Biochemist: The target is a PRC-barrel domain-containing protein from Actinomycetes.

Target sequence: MPRPCRQGPPPGTDIVGYKVEATDGSIGKISKHSEEVGASYVVVDTGVWIFGKHVLLPAGTIKMIDLVEEKVYVDRTKDQIKDAPEFDESEHSGEPSYLEQFARYYNQPHM

Starting minibinder: SPPRRRLFMLQIENGTFLVFDKDEDRIYIVNYDSGEIELDIPAEDVSEEFLDELEEEFVRRYPGLRNLFRIFRREFREYIRRRRQ

Backbone model:
């Protein structure tokens, strides 16, 4: 599991700035794309949806990519994303317990 | 200008993408782990029956995501319709 080589966009696809569509609506735009060893994730700026908040998504939730309209479509609902362990870069940055909770949440088999 | 590829891509299996190339008017099935192109046909040769079969396989693999395949399919039909104009 630490090497999910098929879970994100194809290599070399720059998706920063792309709009993010959950299965039931828009959630914001990708502000960062991190490809750390063992984990690939995106940071989404939610704009007015969750005012002033950024959310973290595993890159593997990205199922469809429109390079013309600059959109990505993820395989989670807005509620599923909103209910994830809260991302707070100032308090949780680099904390192993947060990353473990995050990974466990998104690896649940209830999709 | 022209370096930008006009692609619409749907992951139909881990590492394998159904790709609509709007610049070349082609449909590909590409495995990005091996780099192998598993299908490469003109967009005009894609039948509704072919899309029906792919959709059934997609939904079998990803229950609950039929709407994503339907979005891909709608984009494809809209493109074909415009070209016939």
């Amino acid at each position: 599991m630490p090497r999910p080589c098929r879970q994100g966009p194809p290599p070399g696809t720059d998706i920063v700035g792309y709009k993010v569509e959950a299965t039931d609506g828009s959630i914001g735009k990708i502000s960062k794309h991190s490809e750390e060893v063992g984990a690939s994730y995106v940071v989404v700026d939610t704009g007015v949806w969750i005012f002033g908040k950024h959310v973290l998504l595993p890159a593997g939730t990205i199922k469809m990519i429109d390079l013309v309209e600059e959109k990505v479509y993820v395989d989670r609902t807005k509620d599923q994303i909103k209910d994830a362990p809260e991302f707070d870069e100032s308090e949780h940055s680099g904390e192993p317990s947060y990353l473990e909770q995050f990974a466990r949440y998104y690896n649940q088999p209830h999709m | 200008s022209p370096p930008r590829r006009r692609l619409f891509m749907l992951q139909i299996e881990n590492g394998t993408f159904l790709v609509f190339d709007k610049d070349e008017d082609r449909i590909y099935i590409v495995n990005y782990d091996s780099g192998e192109i598993e299908l490469d046909i003109p967009a005009e040769d894609v039948s509704e029956e072919f899309l029906d079969e792919l959709e059934e396989e997609f939904v079998r693999r990803y229950p609950g995501l039929r709407n994503l395949f339907r979005i891909f399919r709608r984009e494809f039909r809209e493109y074909i319709r415009r070209r016939r104009q």

Structural biologist: Every structure and effect on binding here is computed rather than measured.

Biochemist: Does Leu10Gln/Ile71Leu leave the binder's affinity intact?

Structural biologist: No, predicted affinity drops sharply, and no reliable complex emerges. In the parent, Leu10 on the first strand and Ile71 on the second helix both rest against target Met64. Polar glutamine may suit that greasy spot poorly, but either change could be responsible.

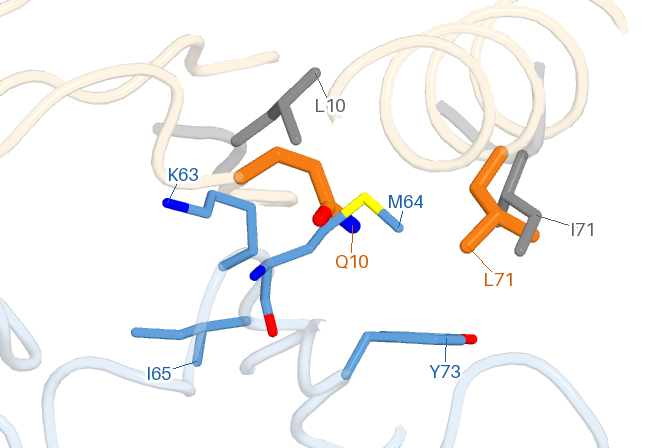
Leu10Gln/Ile71Leu overlaid on the parent's pose near target Lys63, Met64 and Tyr73, with old side chains gray, new ones orange and target residues blue. These views use one predicted model apiece and draw its polar contacts as dashes; the description keeps to bonds found in a majority of the models.

Biochemist: How should Leu7Lys/Phe72Asn rank against the parent?

Structural biologist: Far below it in predicted binding, again without a trustworthy pose. The parent's Leu7 meets target Leu67 through both backbone hydrogen bonding and side-chain contact, while Phe72 grazes target Met64. Losing either hydrophobic side chain might undermine the fit.

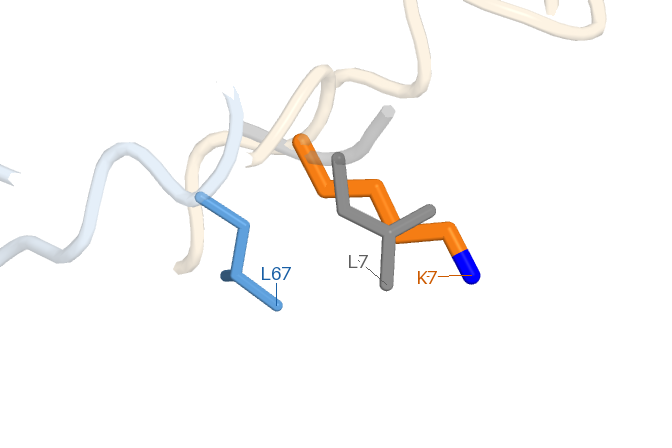
Leu7Lys overlaid on the parent's pose beside target Leu67.

Biochemist: With Phe17Trp, is binding tightened or loosened?

Structural biologist: Tightened, by the look of the prediction. On the second strand, phenylalanine reaches only target Pro10. Tryptophan also covers target Pro9, Lys63 and Ile65, so its larger ring probably buries more nonpolar surface. This becomes the parent.

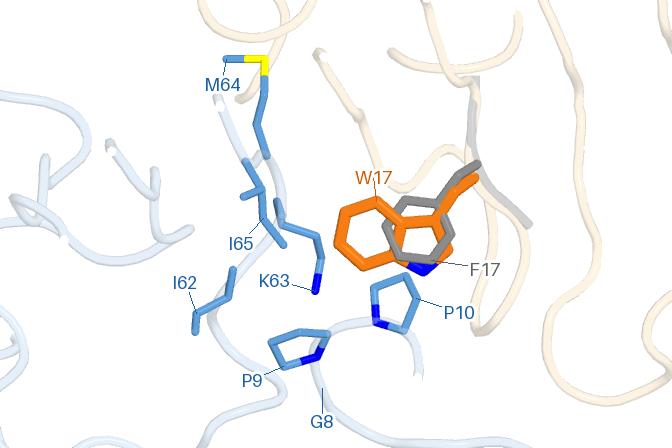
Phe17Trp with target Pro9, Pro10, Lys63 and Ile65.

Biochemist: Does affinity survive Lys22Glu/Ile71Trp?

Structural biologist: No, computed affinity falls steeply. Loop residue 22 loses its faint contact with target Val68. Trp71 still touches target Met64 and Tyr73, while binder Arg6 leaves target Val68 for a salt bridge with target Asp66. The bulkier ring may disturb the fit, though the charge reversal could also matter.

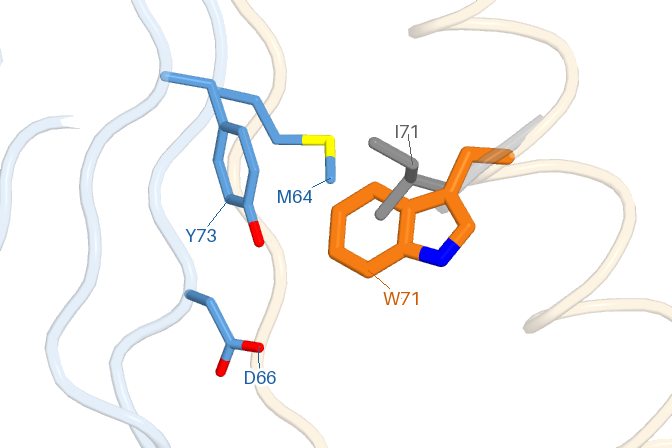
Ile71Trp with target Met64, Asp66 and Tyr73.

Biochemist: Where does Tyr62Lys/Leu65Gln rank?

Structural biologist: Below the parent, as modelled. In this binder loop, Gln65 hydrogen-bonds to target Asp75, which leucine simply leaned against. But Lys62 replaces a ring resting on target Lys63 with a like charge, a plausible cost.

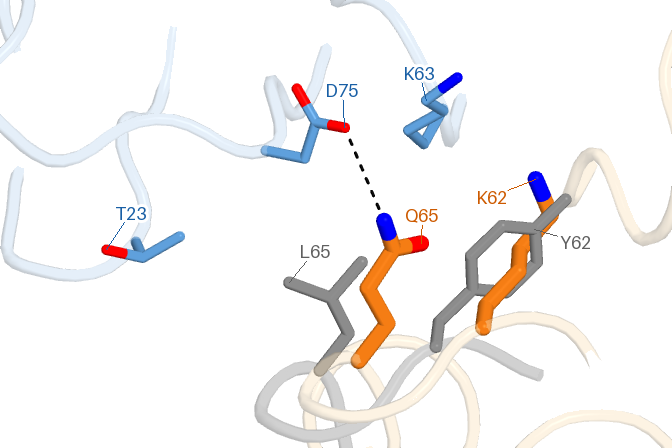
Tyr62Lys/Leu65Gln with target Lys63 and Asp75.

Biochemist: Does Pro3Asn/Phe8Leu tighten or loosen binding?

Structural biologist: It is predicted to tighten it. Position 3 has no stable target contact either way. On the first strand, Leu8 keeps target Met64 and Asp66 but gives up Ile65. An unfavorable approach of binder Glu75 to target Asp66 also disappears, which may help. Neither change can take sole credit, and both are carried forward.

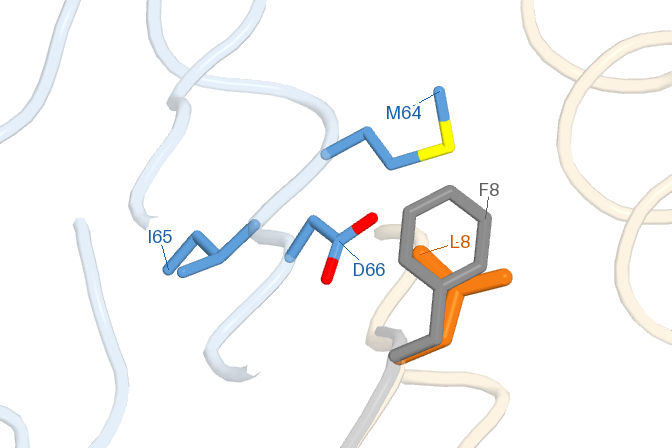
Phe8Leu with target Met64, Ile65 and Asp66.

Biochemist: Is affinity intact with Tyr32Phe/Leu65Phe?

Structural biologist: Yes, predicted affinity is about the same. Loop residue 32 keeps target Pro10 and adds Pro11, while residue 65 lets go of target Asp75. A gain may offset a loss. The parent stays.

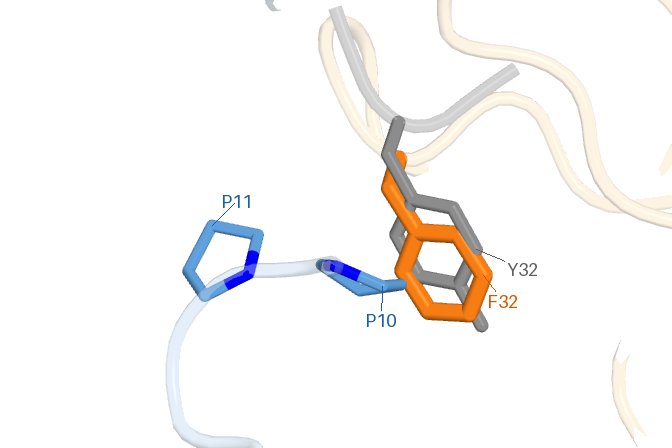
Tyr32Phe with target Pro10 and Pro11.

Biochemist: How does Trp17Leu compare with the parent?

Structural biologist: It ranks lower in computed binding. Tryptophan spans target Pro10, Lys63 and Ile65, whereas leucine only brushes Pro10. Binder Glu75 also nears target Asp66 again. Hydrophobic character alone seems insufficient without the reach.

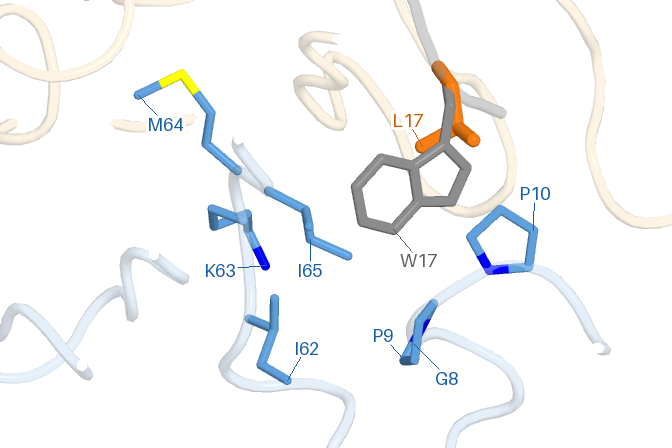
Trp17Leu with target Pro10, Lys63 and Ile65.

Biochemist: And with Trp17Tyr, is binding tighter or looser?

Structural biologist: Much looser, in the prediction. Tyrosine keeps target Pro10 and hydrogen-bonds to the backbone of target Gly8, but loses Lys63 and Ile65. Binder Tyr62 and Leu65 lose their contacts too. The new bond apparently cannot replace tryptophan's broad coverage.

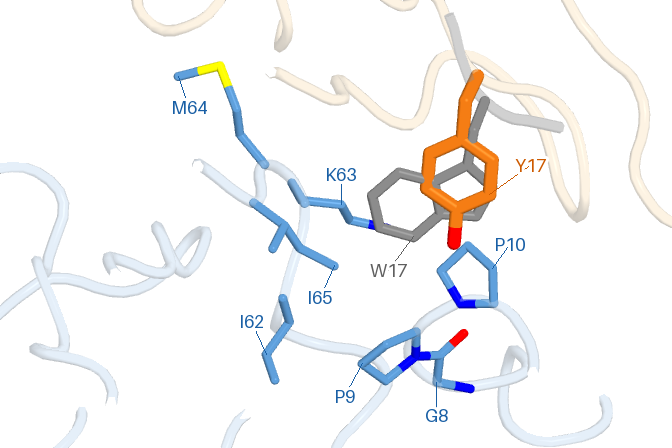
Trp17Tyr with target Gly8, Pro10, Lys63 and Ile65.

Biochemist: Does Leu10Tyr/Pro63Phe preserve affinity?

Structural biologist: No, modelled affinity drops heavily. Tyr10 adds target Lys63 to leucine's contact with Met64, and loop residue 63 loses a marginal touch on target Met111. Binder Tyr62 leaves target Lys63, and binder Ile71 leaves target Tyr73. Crowding by tyrosine or a loop reshaped without proline could explain it.

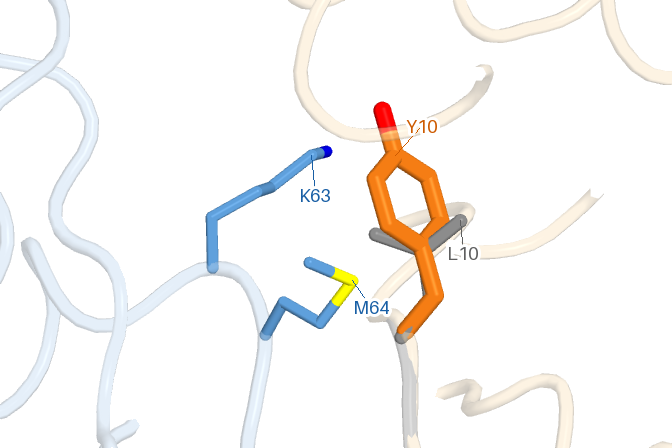
Leu10Tyr with target Lys63 and Met64.

Biochemist: Where does Leu65Phe alone rank?

Structural biologist: Below the parent in predicted binding. The ring keeps target Asp75 and adds Thr23, so the contacts don't explain the decline. It does suggest that Tyr32Phe compensated in the earlier pairing.

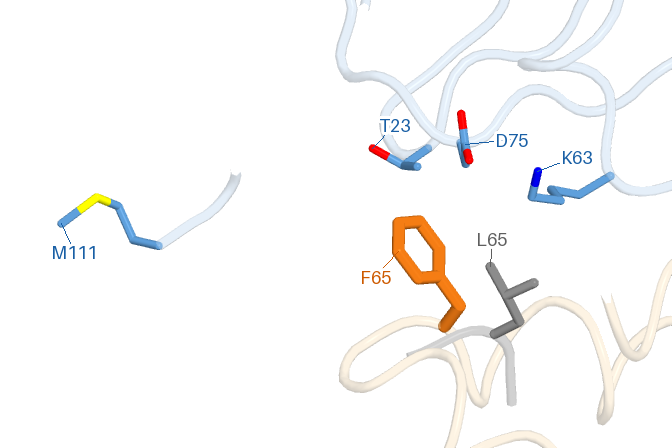
Leu65Phe with target Thr23 and Asp75.

Biochemist: With Arg4Gln/Leu65Arg, is binding tightened or loosened?

Structural biologist: Greatly loosened, going by the model. Loop residue 4, without a stable contact in the parent, now hydrogen-bonds to target Tyr18 and the Asp14 backbone. Arg65 forms a salt bridge with target Asp75 but sits near positive target Lys63. Binder Leu7 and Tyr62 lose nonpolar contacts, and these costs may outweigh the polar gains.

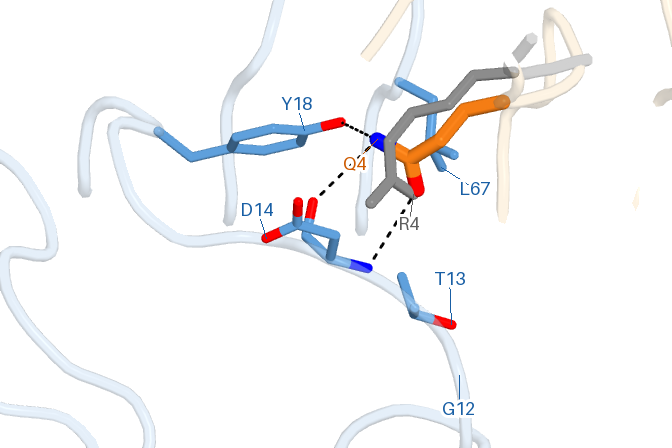
Arg4Gln with target Asp14, Tyr18 and Leu67.

Biochemist: Does Gly64Ser/Asn67His leave affinity intact?

Structural biologist: Predicted affinity actually increases. On the second helix, His67 settles against target Thr23, which asparagine hardly reached, and binder Asp33 gains contact with target Arg6. Position 64 has no lasting target contact before or after, though serine might steady the loop. The pair enters the parent, with their contributions unresolved.

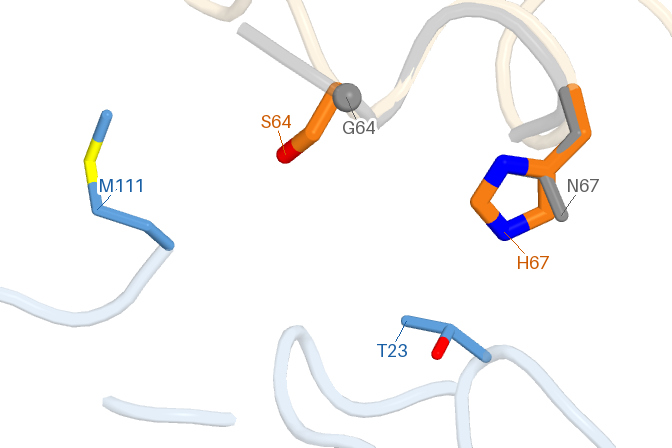
Gly64Ser/Asn67His with target Thr23 and Met111.

Biochemist: How should Leu8Phe/Trp17Phe be ranked?

Structural biologist: Far below the parent, computationally. Both positions revert to their starting residues. Phe8 touches target Met64 and Asp66 as leucine does, but Phe17 keeps Pro10 while losing Lys63 and Ile65. That fits the earlier benefit of tryptophan, although position 8 may contribute.

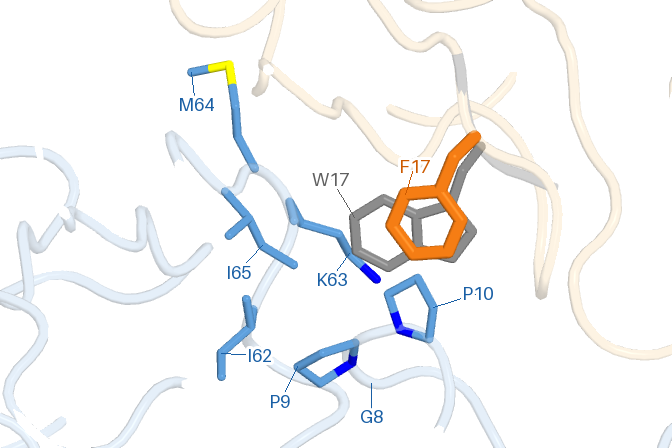
Trp17Phe with target Pro10, Lys63 and Ile65.

Biochemist: Does Leu8Ile tighten or loosen binding?

Structural biologist: Seemingly neither, in the prediction. Isoleucine lies against target Met64 and Asp66 just as leucine does, so either shape appears to fit. Binder Asp33 slips off target Arg6 without evident cost. Leucine stays.

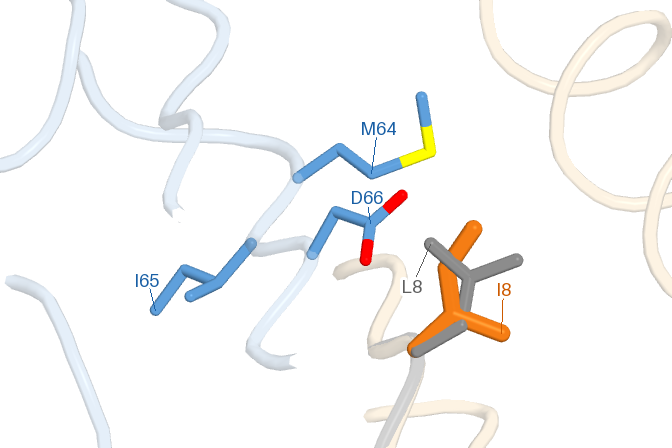
Leu8Ile with target Met64 and Asp66.

Biochemist: Does affinity hold with Leu7Met/Leu10Gly?

Structural biologist: No, a large drop is predicted. Met7 retains the backbone hydrogen bond to target Leu67 but loses the snug side-chain contact. Gly10 scarcely reaches target Met64, where leucine sat. Glycine also favors strands poorly, so both packing and strand stability may suffer.

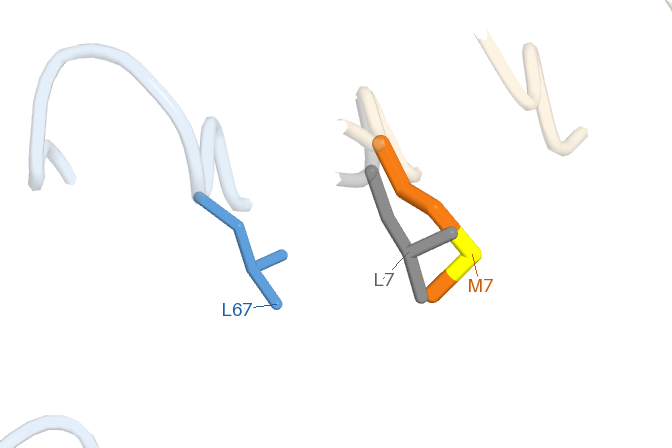
Leu7Met beside target Leu67.

Biochemist: Where does Leu8Val/Phe72Ala fall relative to the parent?

Structural biologist: Below it in modelled binding. Val8 keeps target Met64 and Asp66, and helix residue 72 actually meets Met64 more closely as alanine. However, binder His67 leaves target Thr23, and Asp33 leaves target Arg6. Shrinking both side chains may shift the helix against the strand.

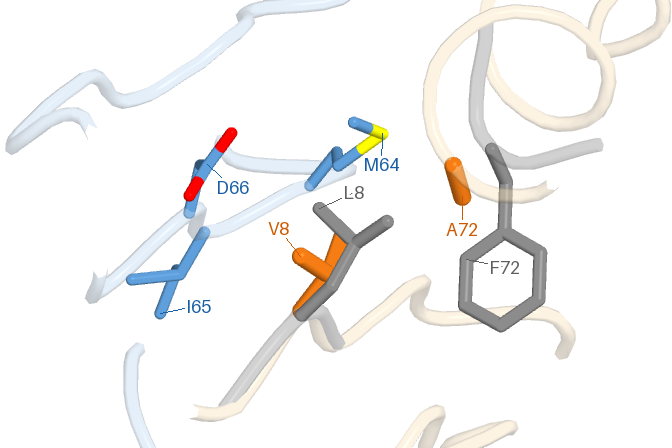
Leu8Val/Phe72Ala with target Met64 and Asp66.

Biochemist: With Asp33Ala, is binding tightened or loosened?

Structural biologist: Apparently neither, as computed. In the parent, this loop aspartate touches target Cys5 and holds target Arg6 through a salt bridge and a hydrogen bond to its backbone. Alanine loses all that, while binder Gln11 gains a hydrogen bond to the target Ile62 backbone. The parent stays.

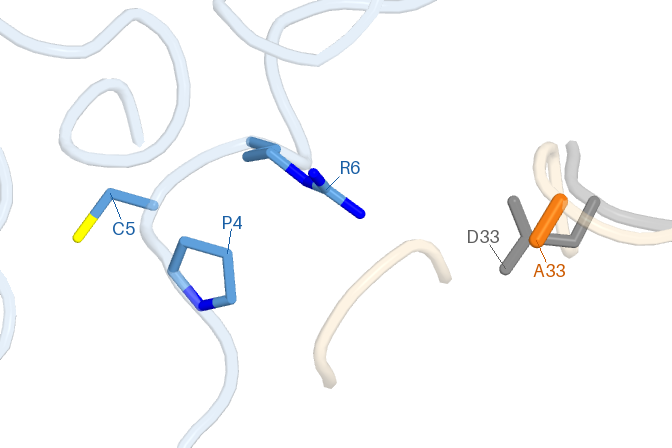
Asp33Ala with target Cys5 and Arg6.

Biochemist: Does Asp33Leu leave affinity intact?

Structural biologist: Yes, predicted affinity is essentially unchanged. Leucine trades target Cys5 and Arg6 for Gln7, and the new Gln11 bond appears again. The salt bridge seems dispensable, perhaps because water competes for it near the target's N-terminus. Aspartate is retained.

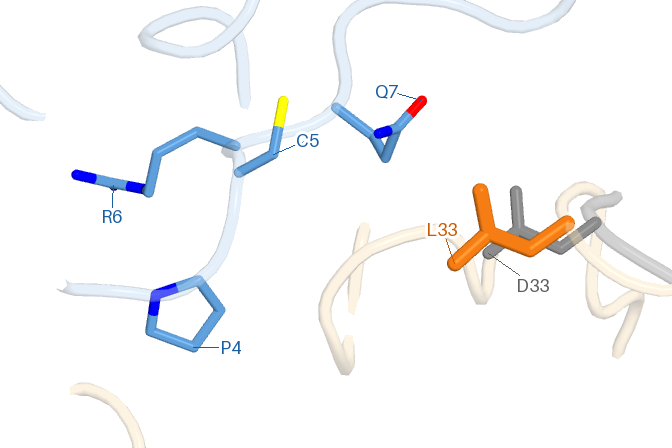
Asp33Leu with target Cys5, Arg6 and Gln7.

Biochemist: Which design is best overall?

Structural biologist: The one carrying Pro3Asn/Phe8Leu/Phe17Trp/Gly64Ser/Asn67His. Its predicted binding is far better than the starting design's, with a confidently modelled interface.

Final minibinder: SPNRRRLLMLQIENGTWLVFDKDEDRIYIVNYDSGEIELDIPAEDVSEEFLDELEEEFVRRYPSLRHLFRIFRREFREYIRRRRQ

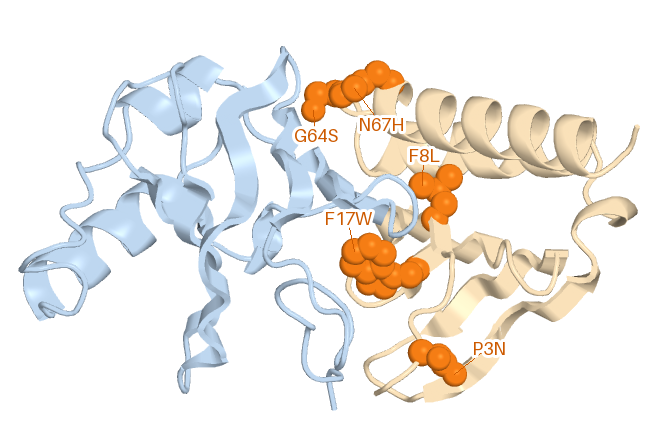
The final complex, with the target pale blue, the binder pale orange and side chains differing from the start as orange spheres.

Biochemist: So what does this target want from a binder?

Structural biologist: The predictions favor a strand pairing through the backbones of binder Leu7, Met9 and Gln11 with target Leu67, Ile65 and Lys63. Around it they favor fitted hydrophobic side chains: leucine at 7 and 10, leucine or isoleucine at 8, and Leu68 and Ile71 over target Met64 and Tyr73. Support for keeping 7, 10 and 71 comes only from paired changes.

The clearest preference is tryptophan at 17, bridging target Pro10 to Lys63 and Ile65. Tyr62 and Leu65 suit the area around target Lys63 and Asp75, and His67 against target Thr23 is favored together with Ser64. Position 33 is permissive.

The predictions argue against smaller side chains at 17, phenylalanine alone at 65, positive charge near target Lys63, and trading nonpolar packing for extra hydrogen bonds or salt bridges.